Substitutions in an antibody Fv against aspartate dehydrogenase

The surface this antibody Fv covers on aspartate dehydrogenase from Sporofaciens musculi is a group of strands and a protruding loop, bordered by the N-terminal segment, a helix and the C-terminal end. It mixes hydrophobic side chains with charged ones. All structures here are models of the complex and all binding outcomes are predictions from them, with nothing measured.

Target sequence: MFHLFRKTKINPVTEKYDPNIQKPVLRCSICTGEQVAGFKDLHTGKFTDIMLIRNEKDLEAFKEQYGVTELTKEF

Starting Fv: VH: QVQLVQSGAEVKKPGSSVKVSCKASGYTFSSSPMHWVRQAPGQGLEWIGYIYQSFDVTEYNQNFKDKATITADESTNTAYMELSSLRSEDTAFYFCARRDSGKAYWGQGTTVTVSS VL: DIQLTQSPSSLSASVGDRVTMSCKSSQSVYGWLIDEDLLAWYQQKPGKAPKLLIYWASNLQSGVPSRFSGSGSGTDFTLTISSLQPEDIATYYCHQYVKLSTFGGGTKLEIK

Predicted starting complex, target first:
């Protein structure tokens, strides 16, 4: 288990995500350096931060765990 | 309206400690990191570190690892920075900062004066 | 461990002048994930918190006057004010956020 996941695991996706409800997003800081993978609700626009991304291995781990091939970069 | 409100000015003696608070309003506190930056009188900006509550992550500038401790209380939407073993060179303005919706927000700053 | 060196440390210019200032990094500030140089410019007026002007080396922050522009890549970066205004009196800082965070020493801009 990586220490980079949310400490309070609110996971709307048990094994994979539902693209009818949410989209995978990489939230990229414009001025503070942190990058976070998560899901954005397509109805509300609410972003749920799932995993802190520090390197390429973190990103691949996120993709593997949630069945994600691509993330939309948002800022 | 998003605001960061910091605690008031502090005057401290060398060797003591100080804890500065930064209360966030108008937002989910734990879903974005809180950064701390200082500025000594007449000097430049110096990044101290951040806390990202959702991930239980704290990172520090190496120069502050033995000086600063950053914590947070999610129930009160407040981040804290404690400075230990204060010296005169710790006299500075201390800012909290975070980003939200593509914007940077800064607290008003807290003056810490270390004087005999 | 990325050092940012700003030059000049202070600068005096007249209203209407084109002003340039430099920021040099000891290492690349390229962000592999974002595919941008993670270099920002801040304006700070006395007694105030810093204000973000430029992010990713050349992107103008919303609400910042278009007379401000950023350029450069790799390790060499420039902030330009195309026509100096009286309200631009400030100290300007560059900031890298590719590896933790580092600010440059600042360029203090004054009006003649």
């Amino acid at each position: 288990m990586f220490h980079l996941f949310r400490k309070t695991k609110i996971n709307p996706v048990t094994e994979k995500y539902d693209p009818n409800i949410q989209k995978p997003v990489l939230r990229c800081s414009i001025c503070t350096g942190e990058q976070v993978a998560g899901f954005k609700d397509l109805h509300t626009g609410k972003f749920t931060d799932i995993m802190l991304i520090r390197n390429e291995k973190d990103l691949e781990a996120f993709k593997e765990q949630y069945g994600v091939t691509e993330l939309t970069k948002e800022f | 309206q998003v605001q960061l409100v910091q605690s008031g000015a502090e005057v401290k003696k060398p060797g003591s400690s100080v804890k500065v608070s930064c209360k966030a309003s108008g937002y989910t506190f734990s879903s974005s990191p809180m950064h701390w930056v200082r500025q000594a009188p007449g000097q430049g900006l110096e990044w101290i570190g951040y806390i990202y509550q959702s991930f239980d992550v704290t990172e520090y500038n190496q120069n502050f690892k033995d000086k600063a401790t950053i914590t947070a209380d999610e129930s009160t939407n407040t981040a804290y920075m404690e400075l230990s073993s204060l010296r005169s060179e710790d006299t500075a303005f201390y800012f909290c900062a975070r980003r939200d919706s593509g914007k940077a927000y800064w607290g008003q700053g807290t003056t810490v004066t270390v004087s005999s | 461990d990325i050092q940012l060196t700003q030059s000049p440390s202070s600068l005096s210019a007249s209203v209407g002048d084109r002003v340039t200032m430099s920021c040099k990094s000891s290492q690349s500030v390229y962000g592999w994930l974002i595919d941008e140089d993670l270099l920002a410019w801040y304006q700070q007026k006395p007694g105030k918190a810093p204000k973000l002007l430029i992010y990713w080396a050349s992107n103008l922050q919303s609400g910042v006057p278009s007379r401000f522009s950023g350029s450069g890549s790799g390790t060499d970066f420039t902030l330009t004010i195309s026509s100096l205004q009286p309200e631009d009196i400030a100290t300007y800082y560059c900031h890298q956020y590719v590896k933790l965070s580092t600010f440059g020493g600042g360029t203090k801009l004054e009006i003649k």

Numbering is sequential along each chain, and binder residues are marked heavy or light. Initially, heavy CDR-H2 lies against the target's N-terminal segment and its Asp49 to Leu52 strand. Both chains meet the target loop from Ser29 to Glu34, and light CDR-L1 reaches the helix at target Glu56. Each mutant is made from, and compared with, the best design so far.

Heavy p.Ser101Gly leaves predicted binding essentially unchanged. Neither serine nor glycine at this CDR-H3 position holds a steady contact with the target, so removing the hydroxyl has little to disturb. The starting design stays.

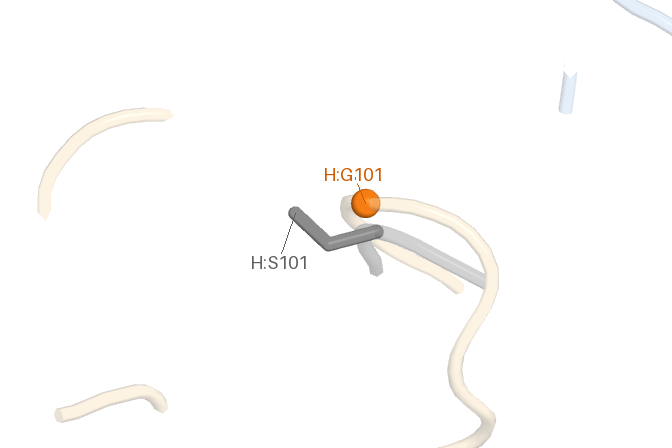
Heavy p.Ser101Gly, with the old side chain gray and the new residue orange; target residues, blue in close-ups, are too distant to appear here. Only one of the repeated predictions is pictured each time, with dashes for its possible hydrogen bonds; the discussion ignores those that don't recur across predictions.

Heavy p.Phe55Asn + light p.Tyr55Met makes computed binding drop sharply. Heavy Phe55 in CDR-H2 nestles among target Leu4, Phe5, Arg6, Val36 and Asp49 to Leu52, while light Tyr55 in the framework rests on target Ile30. A small, polar asparagine probably suits that largely hydrophobic pocket badly, but the mutant cannot be placed reliably and either substitution could contribute.

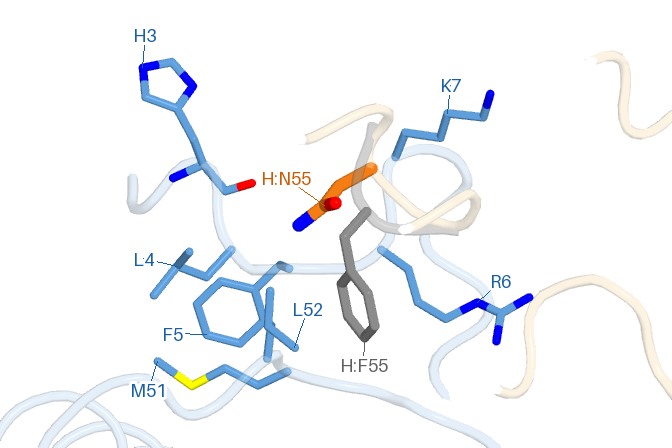
Heavy p.Phe55Asn laid onto the earlier pose, near target Leu4, Phe5, Arg6, Met51 and Leu52.

With heavy p.Tyr52Asn + light p.Leu33Gln + light p.Leu38Tyr, the modelled interaction gets much weaker. Heavy Tyr52 normally hydrogen-bonds to target Arg27 and Asp49 and leans on Val36 and Leu52. In CDR-L1, light Leu33 sits against target Leu26 and Gln35, and light Leu38 only grazes Gln35. Lost reach and hydrophobic packing are plausible causes, though the new contacts are uncertain.

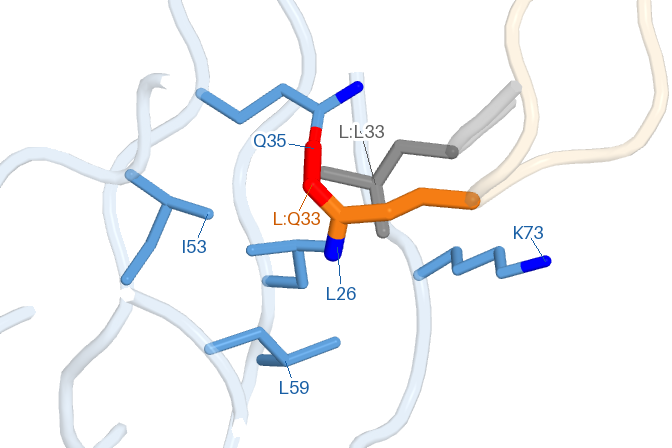
Light p.Leu33Gln among target Leu26, Gln35, Ile53, Leu59 and Lys73.

Heavy p.Tyr52Ser + light p.Ile34Lys is a far poorer predicted binder. Serine is probably too short to replace the tyrosine's hydrogen bonds, and lysine brings a charge where light Ile34 meets target Cys28. No dependable pose emerges, and the two effects cannot be separated.

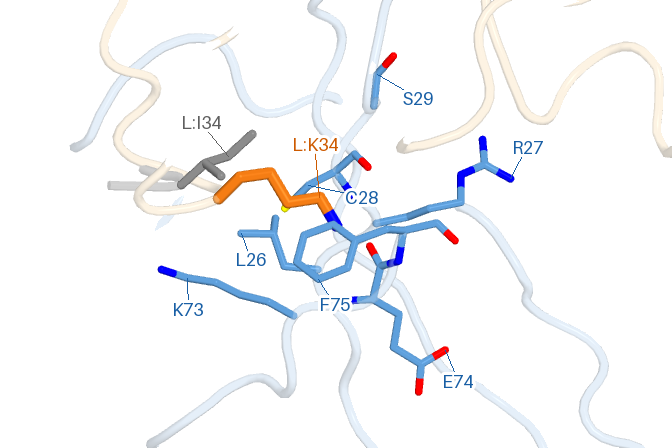
Light p.Ile34Lys overlaid on the earlier pose, near target Leu26, Cys28, Lys73 and Phe75.

After light p.Leu100Gly, computed binding holds about level. This CDR-L3 position has no stable target contact before or after. Elsewhere, heavy Tyr52 picks up target Glu34 and heavy Arg99 lets go of target Ser29. The substitution is not kept.

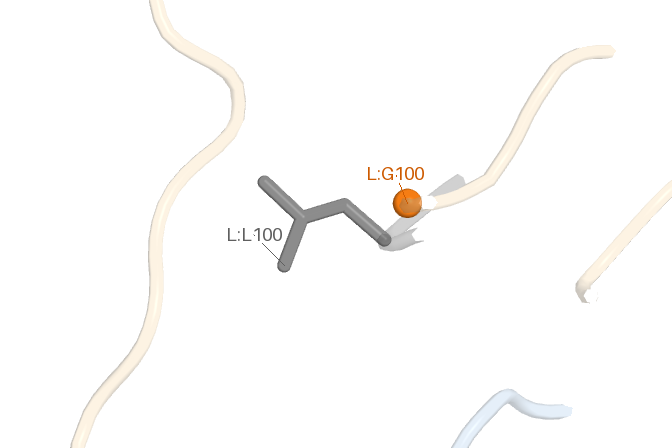
Light p.Leu100Gly, with no target residue near enough to draw.

Heavy p.Phe55Gln + light p.Trp32Tyr is expected to reduce affinity. A polar amide again replaces the ring of heavy Phe55, and a smaller ring replaces light Trp32, which lies against target Asn55 and Glu56. Poorer packing at either site could explain this, but the mutant's placement is unreliable.

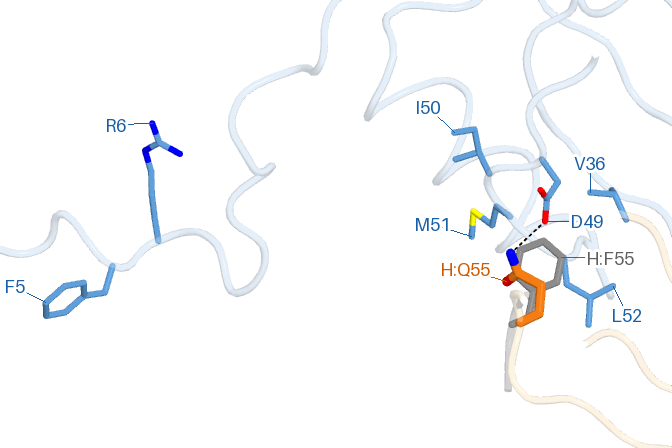
Heavy p.Phe55Gln with target Phe5, Arg6, Val36 and Asp49 to Leu52.

For light p.Leu33Tyr + p.Ile34Thr + p.Tyr55Pro, predicted binding is reduced. The original side chains cover target Leu26, Cys28 and Ile30, respectively. The replacements add bulk, polarity and a backbone constraint, any of which might spoil the fit; there is no trustworthy pose to say which.

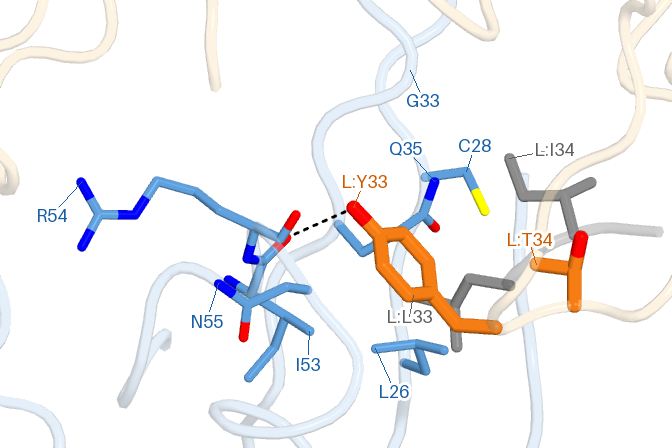
Light p.Leu33Tyr + p.Ile34Thr near target Leu26, Cys28, Gln35 and Ile53.

Heavy p.Arg99Gly improves predicted binding. The CDR-H3 arginine contacts target Arg27 and Ser29, which puts two positive charges close together. Glycine only brushes target Ser29, Cys31 and Thr32, so relief of repulsion probably outweighs the lost packing. Heavy Tyr52 also gains contact with target Glu34 and loses its hydrogen bond to Asp49. This becomes the best design so far.

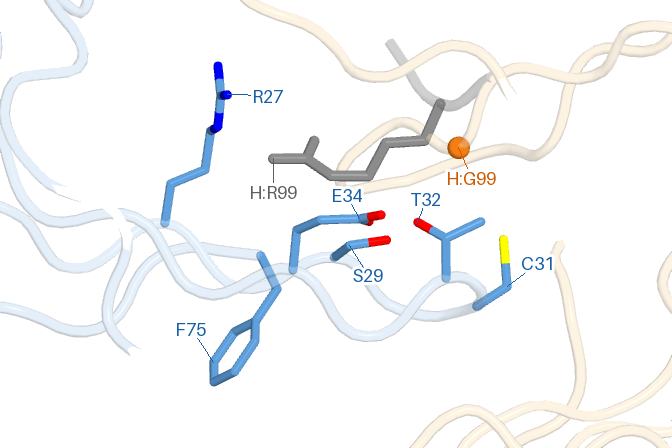
Heavy p.Arg99Gly facing target Arg27, Ser29, Cys31, Thr32 and Glu34.

Light p.Trp32His greatly weakens the modelled interaction. Histidine offers less surface than the tryptophan that covers target Asn55 and Glu56. The broad ring seems to matter in this background, although the mutant gives no reliable pose to confirm why.

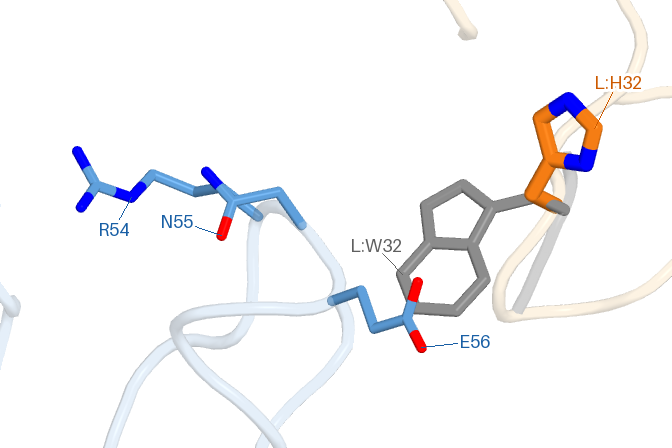
Light p.Trp32His placed on the earlier pose beside target Arg54, Asn55 and Glu56.

With heavy p.Phe55Tyr + heavy p.Gly99Arg + light p.Leu33Phe, computed binding goes down steeply. Arginine presumably restores the repulsion with target Arg27, tyrosine adds a hydroxyl to the hydrophobic pocket, and phenylalanine may crowd target Leu26, Gln35 and Ile53. The resulting arrangement is uncertain, and no single substitution can be blamed.

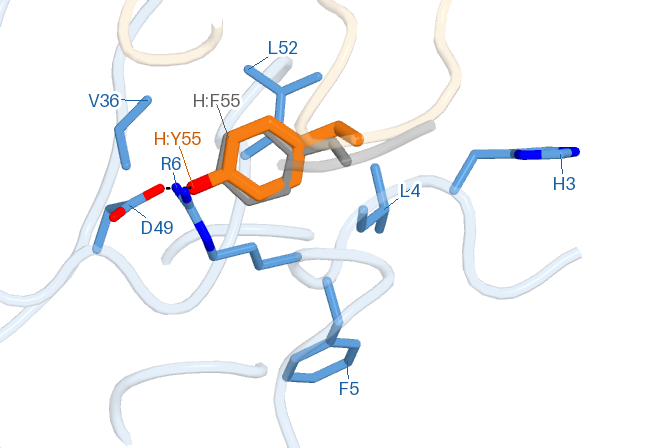
Heavy p.Phe55Tyr near target Leu4, Phe5, Arg6, Val36, Asp49 and Leu52.

Heavy p.Ser101Gly, now alongside heavy Gly99, reduces predicted binding. In this background the serine touches target Phe75 and hydrogen-bonds to its backbone, whereas glycine hardly reaches it. Contacts of heavy Val57 with target Leu4 and light Leu52 with target Cys31 also disappear. A previously neutral substitution apparently costs something once the serine has a partner.

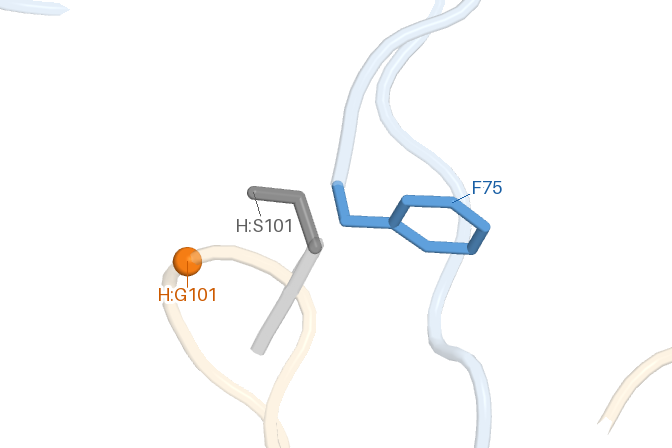
Heavy p.Ser101Gly beside target Phe75, with the old binder laid onto the new pose.

Light p.Trp32His + p.Leu100Gly leaves predicted binding about the same. Histidine loses the contacts with target Asn55 and Glu56, while glycine skims target Cys31 and Thr32. The Fv shifts: heavy His35 trades its hydrogen bond to target Glu34 for one to Ser29, and heavy Trp47 meets target Thr32. Since histidine alone is so costly, the glycine may permit a compensating fit. The pair is not carried forward.

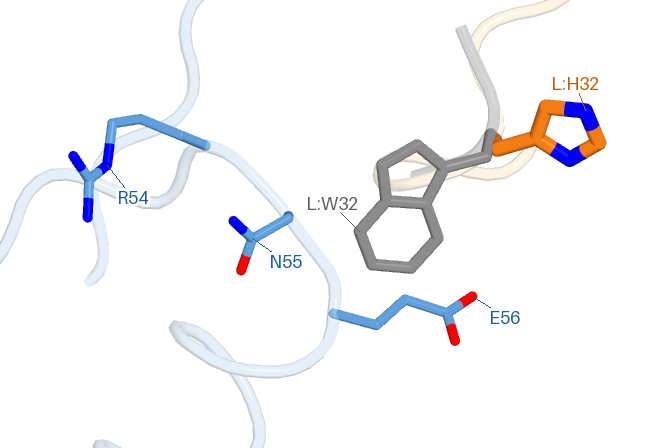
Light p.Trp32His with target Arg54, Asn55 and Glu56.

Heavy p.Asp56Leu + light p.Trp32Arg + light p.Tyr55Arg is expected to reduce affinity substantially. Light Arg32 forms a salt bridge with target Glu56, but heavy Leu56 drops the aspartate's contact with target Lys7, and light Arg55 meets target Phe75 instead of Ile30. The binder moves, losing hydrogen bonds from heavy His35 to target Glu34 and heavy Ser54 to target Lys7. The salt bridge apparently cannot repay those losses.

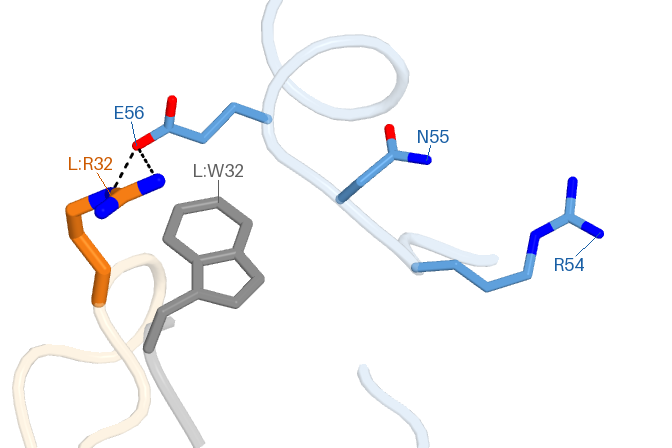
Light p.Trp32Arg next to target Arg54, Asn55 and Glu56.

With heavy p.Ser101Gly + heavy p.Lys103Glu + light p.Leu100Gly, computed binding goes up. Heavy Gly101 again gives up the hydrogen bond to target Phe75, heavy position 103 only grazes target Ile30 either way, and light Gly100 has no steady contact. Heavy Tyr52 regains its bond to target Asp49 while leaving Glu34, and light Tyr55 gains target Phe75. The local contacts do not explain the improvement. A more negative CDR-H3 may suit target Arg27, but the charge reversal is never tested alone. All three substitutions are kept.

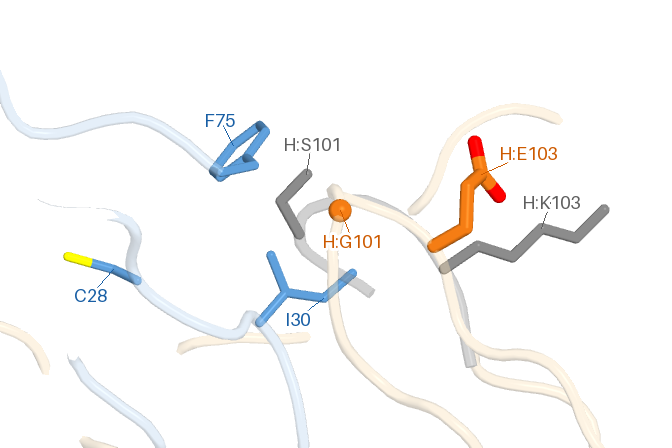
Heavy p.Ser101Gly + p.Lys103Glu with target Cys28, Ile30 and Phe75.

Heavy p.Ser31Ala + light p.Leu33Tyr gives a poorer predicted binder. Heavy Ser31 in CDR-H1 hydrogen-bonds to target Arg6, Asp49 and, through backbone, Arg27; alanine retains only a faint touch on Asp49. Light Tyr33 keeps target Leu26 and the backbone bond to Lys73, but exchanges Gln35 and Ile53 for packing against Leu59 and Lys73. Bonds from heavy Tyr52 to target Asp49 and heavy Gly99 to target Ser29 also vanish. A thinner polar network is a likely cause, with either substitution possibly responsible.

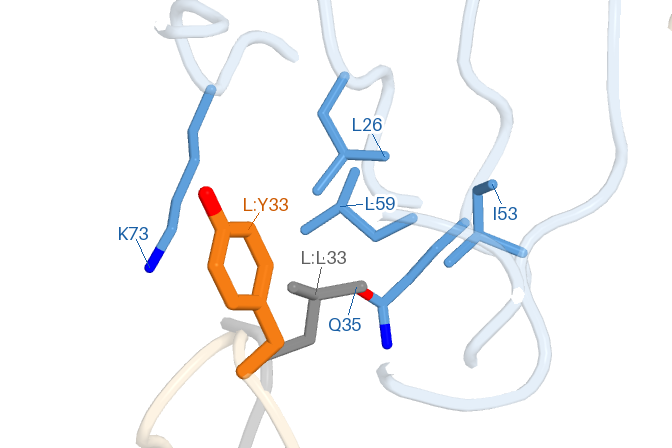
Light p.Leu33Tyr among target Leu26, Gln35, Ile53, Leu59 and Lys73.

Heavy p.Pro33Ala + p.Ser54Asn strengthens the modelled interaction. Alanine in CDR-H1 touches target Glu34 just as proline does. Asparagine in CDR-H2 preserves the serine's backbone pairing with target Lys7 and hydrogen bond to Asp49, and adds packing against Arg6 and Asp49. That fuller fit could explain the gain, though removing proline may also help. Both are kept.

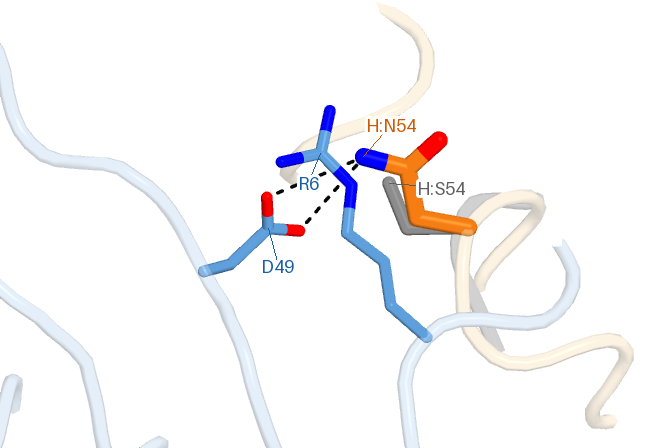
Heavy p.Ser54Asn against target Arg6 and Asp49.

The best design overall carries heavy p.Pro33Ala + p.Ser54Asn + p.Arg99Gly + p.Ser101Gly + p.Lys103Glu and light p.Leu100Gly. It is a far better predicted binder than the start, with a confidently modelled interface.

Final Fv: VH: QVQLVQSGAEVKKPGSSVKVSCKASGYTFSSSAMHWVRQAPGQGLEWIGYIYQNFDVTEYNQNFKDKATITADESTNTAYMELSSLRSEDTAFYFCARGDGGEAYWGQGTTVTVSS VL: DIQLTQSPSSLSASVGDRVTMSCKSSQSVYGWLIDEDLLAWYQQKPGKAPKLLIYWASNLQSGVPSRFSGSGSGTDFTLTISSLQPEDIATYYCHQYVKGSTFGGGTKLEIK

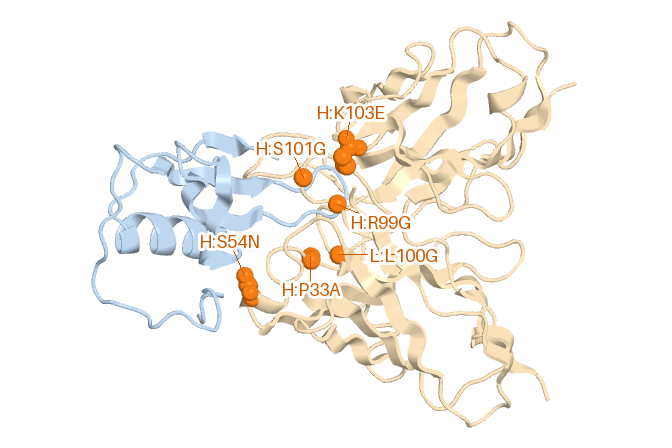
The whole final complex, target pale blue and binder pale orange, with side chains that differ from the start as orange spheres.

Against this target, the predictions favor a phenylalanine at heavy 55 in the pocket around target Phe5, Val36 and Leu52. Beside it, they favor hydrogen-bond donors for target Asp49: heavy Ser31, Tyr52 and Asn54. Heavy His35 supplies a bond to target Glu34. Near target Arg27, the preference is for small, uncharged heavy Gly99, with heavy Asp100 forming a salt bridge to that arginine in the final model.

On the light chain, the predictions favor aliphatic Leu33 and Ile34 over target Leu26 and Cys28, aromatic light Tyr55, Trp56 and Tyr97 around target Ile30, and light Trp32 at the helix, although histidine is tolerated there when paired with light Gly100. They argue against arginine at heavy 99 and against polar replacements for the aromatic and aliphatic anchors, with the caution that most of those anchors are only changed in combination.